The target is the Na-translocating system protein MpsC family protein from Virgibacillus alimentarius.

Target sequence: MLRTSKQKNAIDKREVIRIYNQINQEIYDTGISQQKIEISENSLMIFAVHKRVEALKILRDNYPELVSYGNTALFTEFKAKLKENIEDLTGMNIMSILMDYDAATQHSCDIIYFDKNIQNK

Starting minibinder sequence: QSIRSEVIRLYIKALTAIAAARKSDDDDDDDDDDIEKELSTLASAVKQLIKALKKSGDSDVDDFYLFIATPLLEILEELLQ

Modelled complex:
Amino acid sequence: MLRTSKQKNAIDKREVIRIYNQINQEIYDTGISQQKIEISENSLMIFAVHKRVEALKILRDNYPELVSYGNTALFTEFKAKLKENIEDLTGMNIMSILMDYDAATQHSCDIIYFDKNIQNK
Amino acid sequence: QSIRSEVIRLYIKALTAIAAARKSDDDDDDDDDDIEKELSTLASAVKQLIKALKKSGDSDVDDFYLFIATPLLEILEELLQ
């Protein structure tokens, strides 16, 4: 409540955006149209609107196993790269990343849980 | 290791090429030799990765990547006819 000069830096949102966009480009070969980052207590939330691979929509009806296993592998790879890069950036330990994408609206959400409070750093 | 990461990378490239091939059928540029050439190059690369996975792998993880690569090759070959 009282304004105190907290130590700067906790998590640099601009660098998180850069890392997220780099990984998204590497994995999905697409860009991000809208993005928002929220920080709360021990979590970092990344909301984005972006196009993902159109072929997954086209192939879903005819090749459901390919789409299902492929999505799992893509999420696993994205989470691994995100964890590695964010831990390298911050020096902090990530306990969990939860991730989902709504293809109908192109909205995605990543919730990154750290093992400690990240707001007061 | 390197082979598994390459399967994921080729998976994304192949999906992008498949999407481009389907849009070309709907667009005014139906005779794009570049798309067909790209699909053929990707199919060949996926074939080589399948060979490498079968050669190197005795693990359940390599079987999972074969589960991705095998149907991917089938789709690419179907589009090439």

All structures and binding effects here are computed, and none has been checked by experiment.

In step 1, the binder substitution Leu72Glu appears to impair predicted binding. Leu72, on helix 3, only grazes target Leu66, and the variant cannot be placed reliably. A charge may be unwelcome beside that nonpolar side chain. The starting design remains the parent.

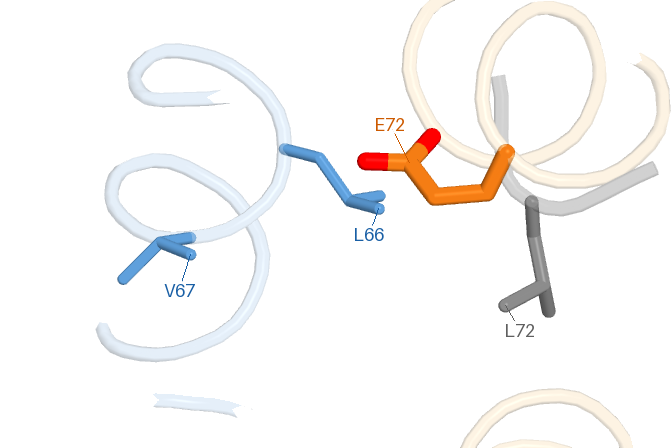
Leu72Glu, overlaid on the parent's pose near target Leu66 and Val67, with the old side chain gray, the new one orange and target residues blue. In every panel, a dashed line is a polar contact in that particular model; only those that persist from model to model count as bonds in the text.

Step 2, Ile12Phe + Arg22Leu, is predicted to be about neutral for binding. On the parent's helix 1, Ile12 rests against target Ile27 and Leu74, and Arg22 against target Ile58. The variant's pose is uncertain, so the new contacts are unknown. Neither substitution is kept.

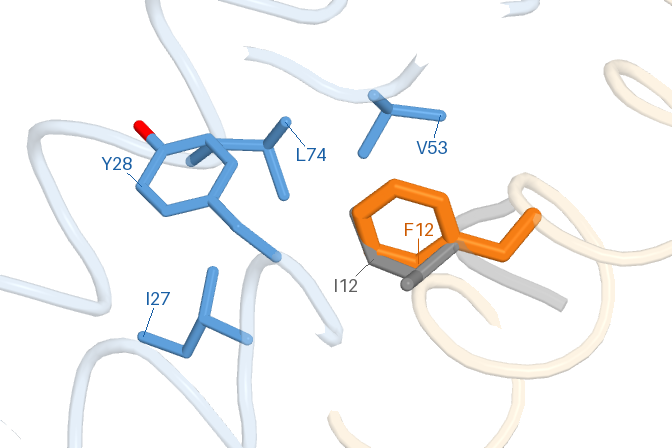
Ile12Phe with target Ile27, Tyr28, Val53 and Leu74.

In step 3, Ile18Lys + Phe64Pro performs worse than the parent in modeled binding. Binder Ile18 touches target Ala55, while Phe64, on helix 3, covers target Tyr69 and Ala73. No dependable pose emerges. Lysine brings charge to a nonpolar contact, and proline removes an aromatic ring and may distort the helix; either could be responsible.

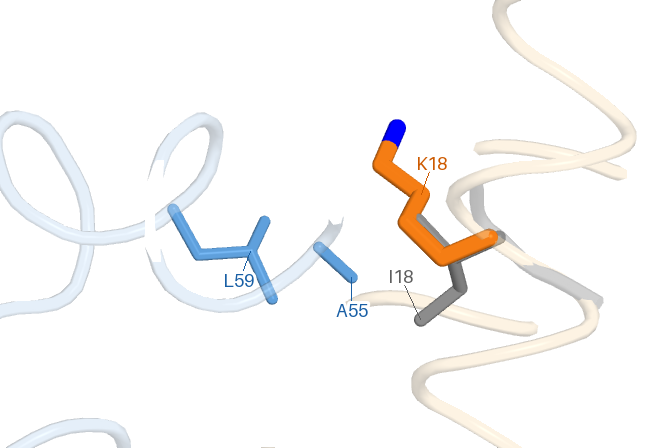
Ile18Lys, overlaid on the parent's pose, with target Ala55 and Leu59.

Predicted binding is impaired in step 4, Leu15Gln + Phe67Met + Ile75Ser. In the parent, Leu15 meets target Val53 and Leu56, Phe67 meets Tyr69, and Ile75 meets Leu59 and Tyr63. The variant has no trustworthy placement. Making hydrophobic contacts polar is a plausible cost, though the substitutions cannot be separated.

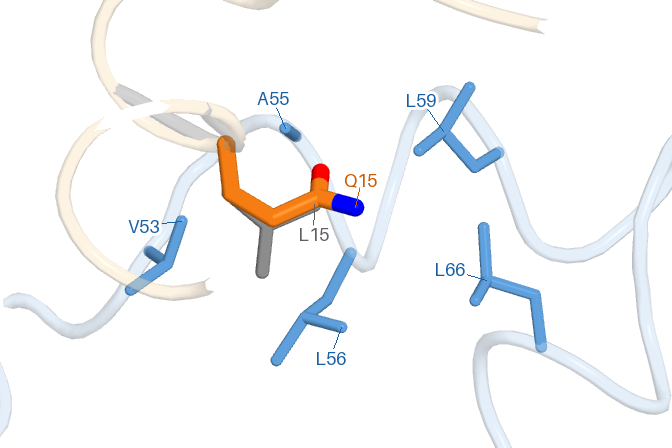
Leu15Gln, overlaid on the parent's pose, with target Val53, Leu56, Leu59 and Leu66.

With Leu15Met + Tyr65Phe in step 5, binding is expected to strengthen greatly. Where Leu15 touches target Val53 and Leu56, Met15 reaches Leu56, Leu59 and Leu66, perhaps because its flexible, unbranched chain fits among the leucines. Tyr65 has no stable contact, whereas Phe65, lacking the hydroxyl, lies against target Ala73. Binder Ala19 also picks up target Leu59, and Arg22 picks up Asn62. The pair shares the credit, and this variant becomes the parent.

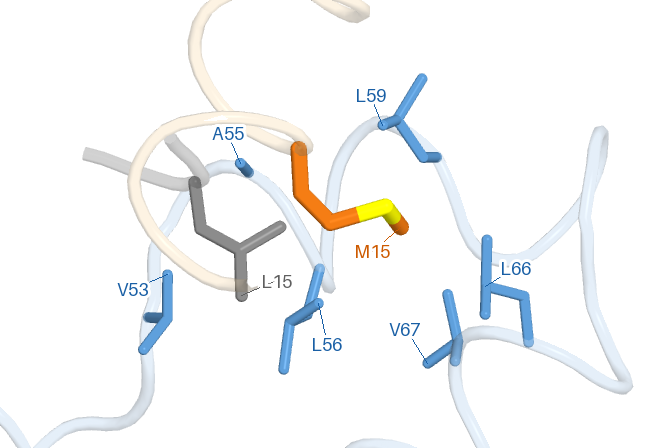
Leu15Met with target Val53, Leu56, Leu59 and Leu66.

In step 6, Met15Glu appears to impair predicted binding severely. The variant has no reliable pose. Its carboxylate would have to replace methionine among target Leu56, Leu59 and Leu66, shedding water with no charged partner in return. This lone substitution suggests that the site needs a nonpolar occupant.

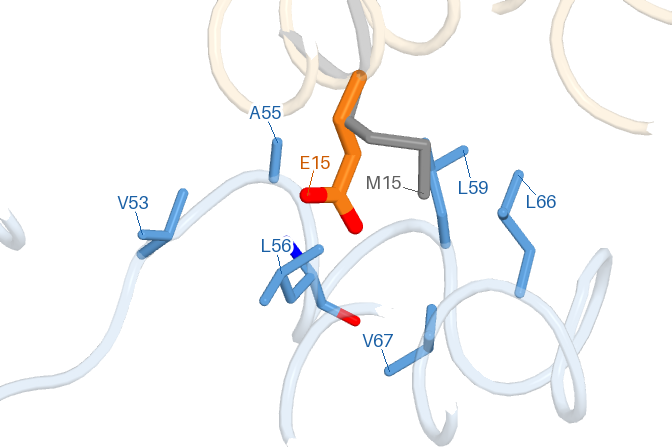
Met15Glu, overlaid on the parent's pose, with target Leu56, Leu59 and Leu66.

Step 7, Tyr11Phe + Ala19Ile + Arg22Tyr, is predicted to be strongly destabilizing for binding. On helix 1, Tyr11 nestles against target Leu56, Leu66 and Gly70 and hydrogen-bonds to the Leu66 backbone, a bond phenylalanine cannot make. Isoleucine may crowd the spot where Ala19 meets target Ala55 and Leu59, and Arg22's hydrogen bond to target Asn62 is also at stake. With the pose unresolved, each remains a suspect.

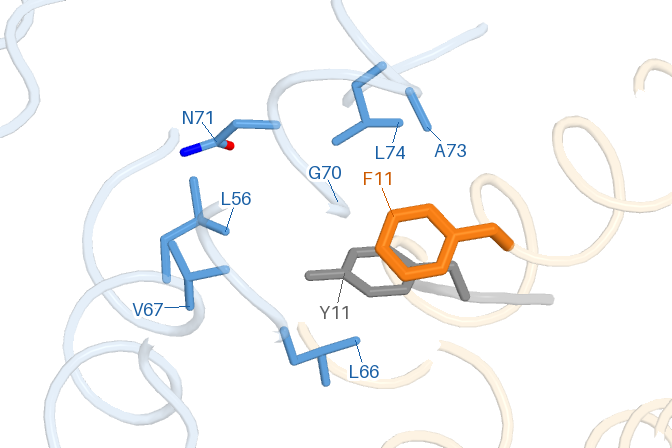
Tyr11Phe with target Leu56, Leu66, Gly70 and Leu74.

In step 8, Tyr11Arg + Ile68Phe performs far worse than the parent in modeled binding. Arginine can donate hydrogen bonds, but it would put a charge in Tyr11's largely nonpolar site. Phenylalanine adds bulk where Ile68, on helix 3, meets target Tyr69 and Ala73. No credible pose is available to test either explanation.

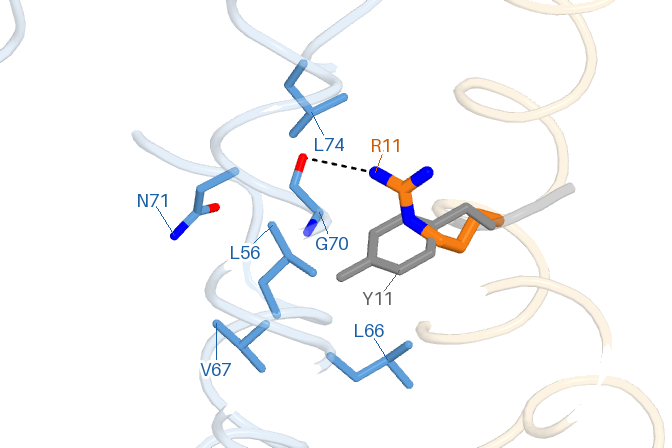
Tyr11Arg with target Leu56, Leu66, Gly70 and Leu74.

Predicted binding is heavily impaired in step 9, Ser5Asn + Tyr11Val + Met15Ile. The parent's Ser5, early in helix 1, hydrogen-bonds to target Glu77 and Lys81. Valine lacks Tyr11's ring and hydroxyl, and branched isoleucine may not reach the target leucines as Met15 does. The variant's placement is doubtful, so these reasons are tentative.

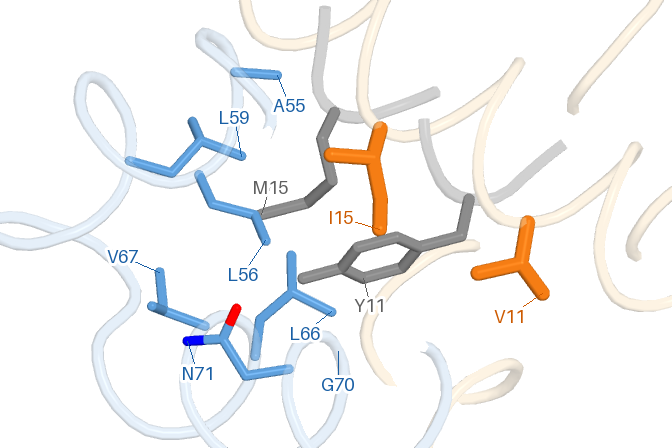
Met15Ile and Tyr11Val with target Leu56, Leu59, Leu66 and Gly70.

With Val61Asp in step 10, binding is expected to strengthen. Neither side chain at this helix 3 position touches the target consistently, so the contacts do not explain the gain. Aspartate may simply suit the binder's own surface or helix better. The variant becomes the parent.

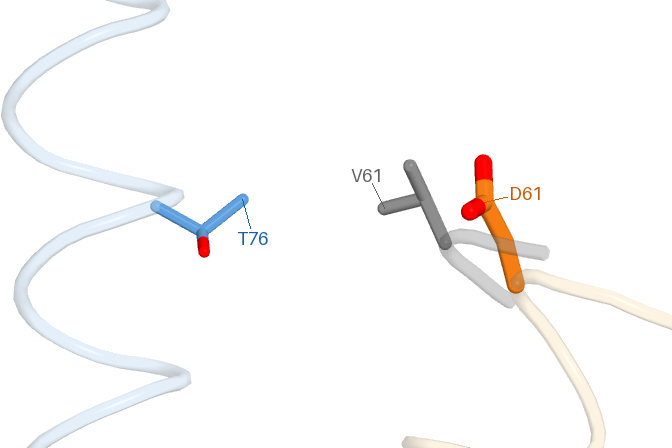
Val61Asp with target Thr76.

In step 11, Met15Trp + Phe64Lys + Phe67Tyr appears to impair predicted binding sharply. Tryptophan may be too large for Met15's place among the target leucines. Lysine replaces a ring lying on target Thr72 and Ala73, and tyrosine adds a hydroxyl beside target Tyr69. No convincing pose shows which matters most.

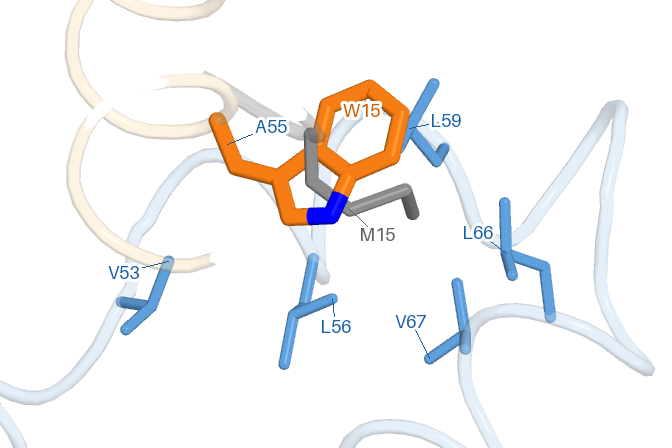
Met15Trp with target Leu56, Leu59 and Leu66.

Step 12, Gln1Ser + Ile8Val + Phe64Leu, is predicted to be stabilizing for binding. Position 1, in the binder's terminal loop, makes no lasting contact either way. Val8, on helix 1, keeps Ile8's contacts with target Ala73, Leu74 and Glu77 and adds Ile27, while Leu64 stays on target Thr72 and Ala73. Binder Arg9 now reaches target Glu26, Tyr11 reaches Leu74, and Ser5 registers a hydrogen bond to Lys81. Smaller side chains may let the helices seat more closely. All three substitutions pass into the new parent.

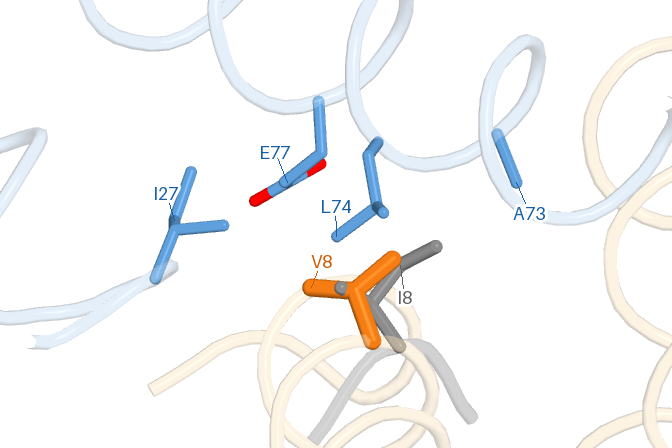
Ile8Val with target Ile27, Ala73, Leu74 and Glu77.

In step 13, Ile12Asn + Arg22Leu + Ile75Val performs far worse than the parent in modeled binding. Asn12 hydrogen-bonds to the backbone of target Ile27 but gives up Ile12's packing with Tyr28, Val53 and Leu74. Leu22 trades the hydrogen bond to target Asn62 for contact with Ile58, Asn62 and Tyr63, and Val75 stays on Tyr63. Binder Arg4 gains a salt bridge to target Glu77, but Val8 loses target Ala73, Arg9 loses Glu26 and Tyr11 loses Leu56. The new polar bonds seem not to repay the lost packing.

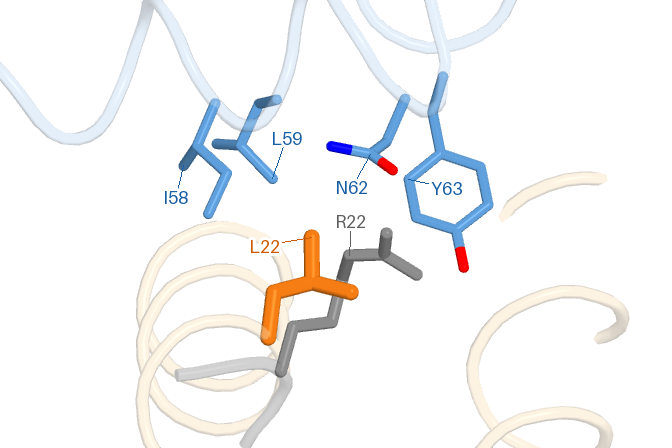
Arg22Leu with target Ile58, Leu59, Asn62 and Tyr63.

Predicted binding is greatly impaired in step 14, Phe65Tyr + Ile68Phe + Ile75Trp. Tyr65 exchanges contact with target Ala73 for a hydrogen bond to Glu77. Ile68 sits against target Leu66, Tyr69 and Gly70, whereas Phe68 lies over Thr72 and Ala73. Trp75 keeps target Tyr63 and adds Leu66. Binder Val8, Arg9 and Tyr11 lose target Leu74, Glu26 and Leu56 respectively, suggesting that extra bulk on helix 3 unsettles helix 1.

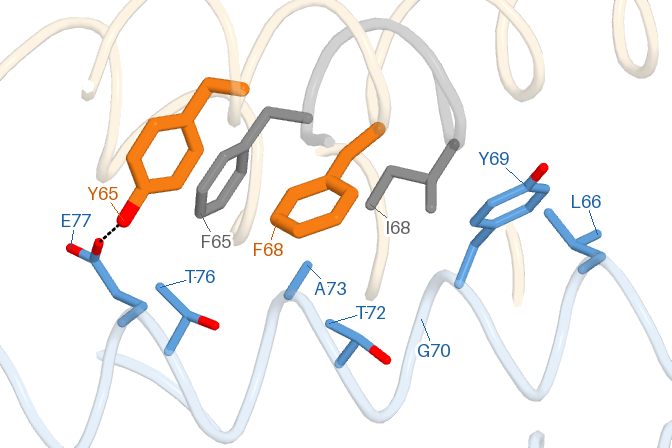
Ile68Phe and Phe65Tyr with target Leu66, Tyr69, Thr72, Ala73 and Glu77.

With Arg22Leu + Phe67Thr + Pro71Leu in step 15, binding is expected to stay about the same. Leu22 touches target Asn62 without the hydrogen bond, and Thr67 still meets Tyr69. On helix 3, Pro71 merely brushes target Leu66, while Leu71 leans on Leu66 and Tyr69. Binder Leu64 and Leu72 also gain contacts, but Arg9 loses target Glu26. Gains and losses may cancel, and the parent is retained.

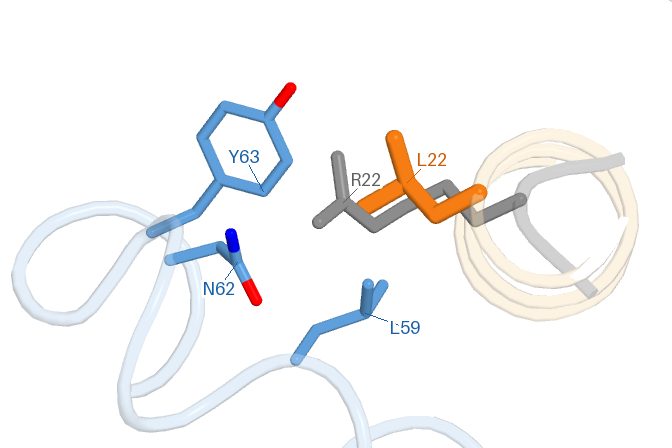
Arg22Leu with target Leu59, Asn62 and Tyr63.

In step 16, Ile75Val appears to have little effect on predicted binding and is not adopted. The shorter side chain still touches target Tyr63, and binder Pro71 and Leu72 settle against target Leu66. With Ile75Val tolerated alone and Arg22Leu tolerated in other combinations, Ile12Asn is the likeliest cause of the loss in step 13.

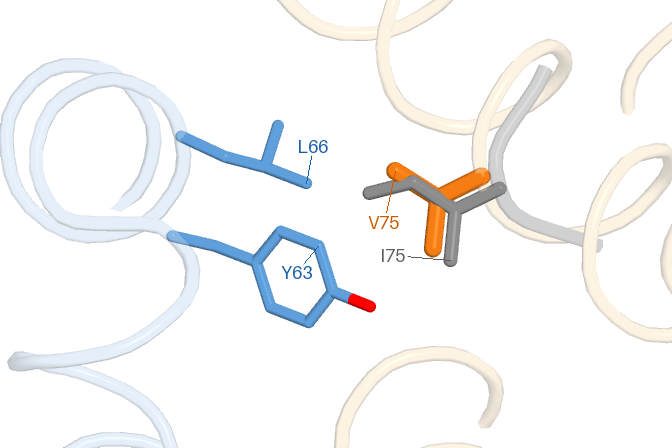
Ile75Val with target Tyr63 and Leu66.

The best design is that of step 12, carrying Gln1Ser + Ile8Val + Leu15Met + Val61Asp + Phe64Leu + Tyr65Phe. Its interface is modeled with confidence, and its predicted binding is far better than at the start.

Final sequence: SSIRSEVVRLYIKAMTAIAAARKSDDDDDDDDDDIEKELSTLASAVKQLIKALKKSGDSDDDDLFLFIATPLLEILEELLQ

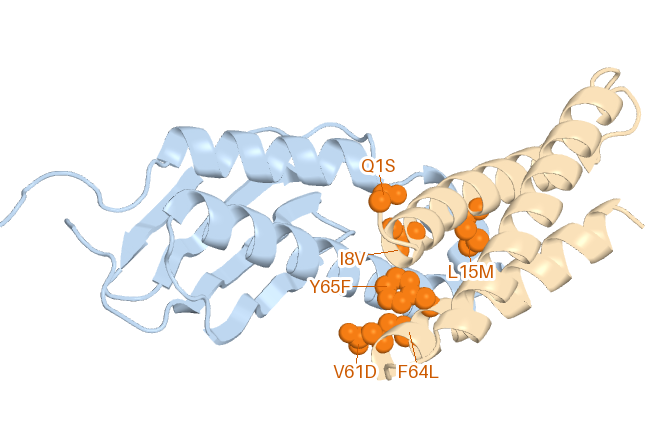
The final complex, with the target pale blue, the binder pale orange and side chains that differ from the start as orange spheres.

The predictions favor a closely fitted, mostly hydrophobic face on binder helices 1 and 3. Helix 1 does best with Met15 among target Leu56, Leu59 and Leu66, a nonpolar residue 12 against Tyr28, Val53 and Leu74, and small side chains at 8 and 19. Tyr11 combines packing with a hydrogen bond to the target's Leu66 backbone, and every variant replacing it fares badly, though always alongside other substitutions. Binder Ser5 and Arg22 supply peripheral hydrogen bonds, of which Arg22's seems dispensable.

On helix 3, the favored residues are Leu64 and Phe65 over target Ala73, Ile68 against Leu66, Tyr69 and Gly70, isoleucine or valine at 75 against Tyr63, and Asp61 outside the contact surface. The models disfavor glutamate at binder positions 15 and 72. On the weaker evidence of combined substitutions, they also disfavor large rings at 15, 68 and 75, and trading hydrophobic packing for new polar bonds.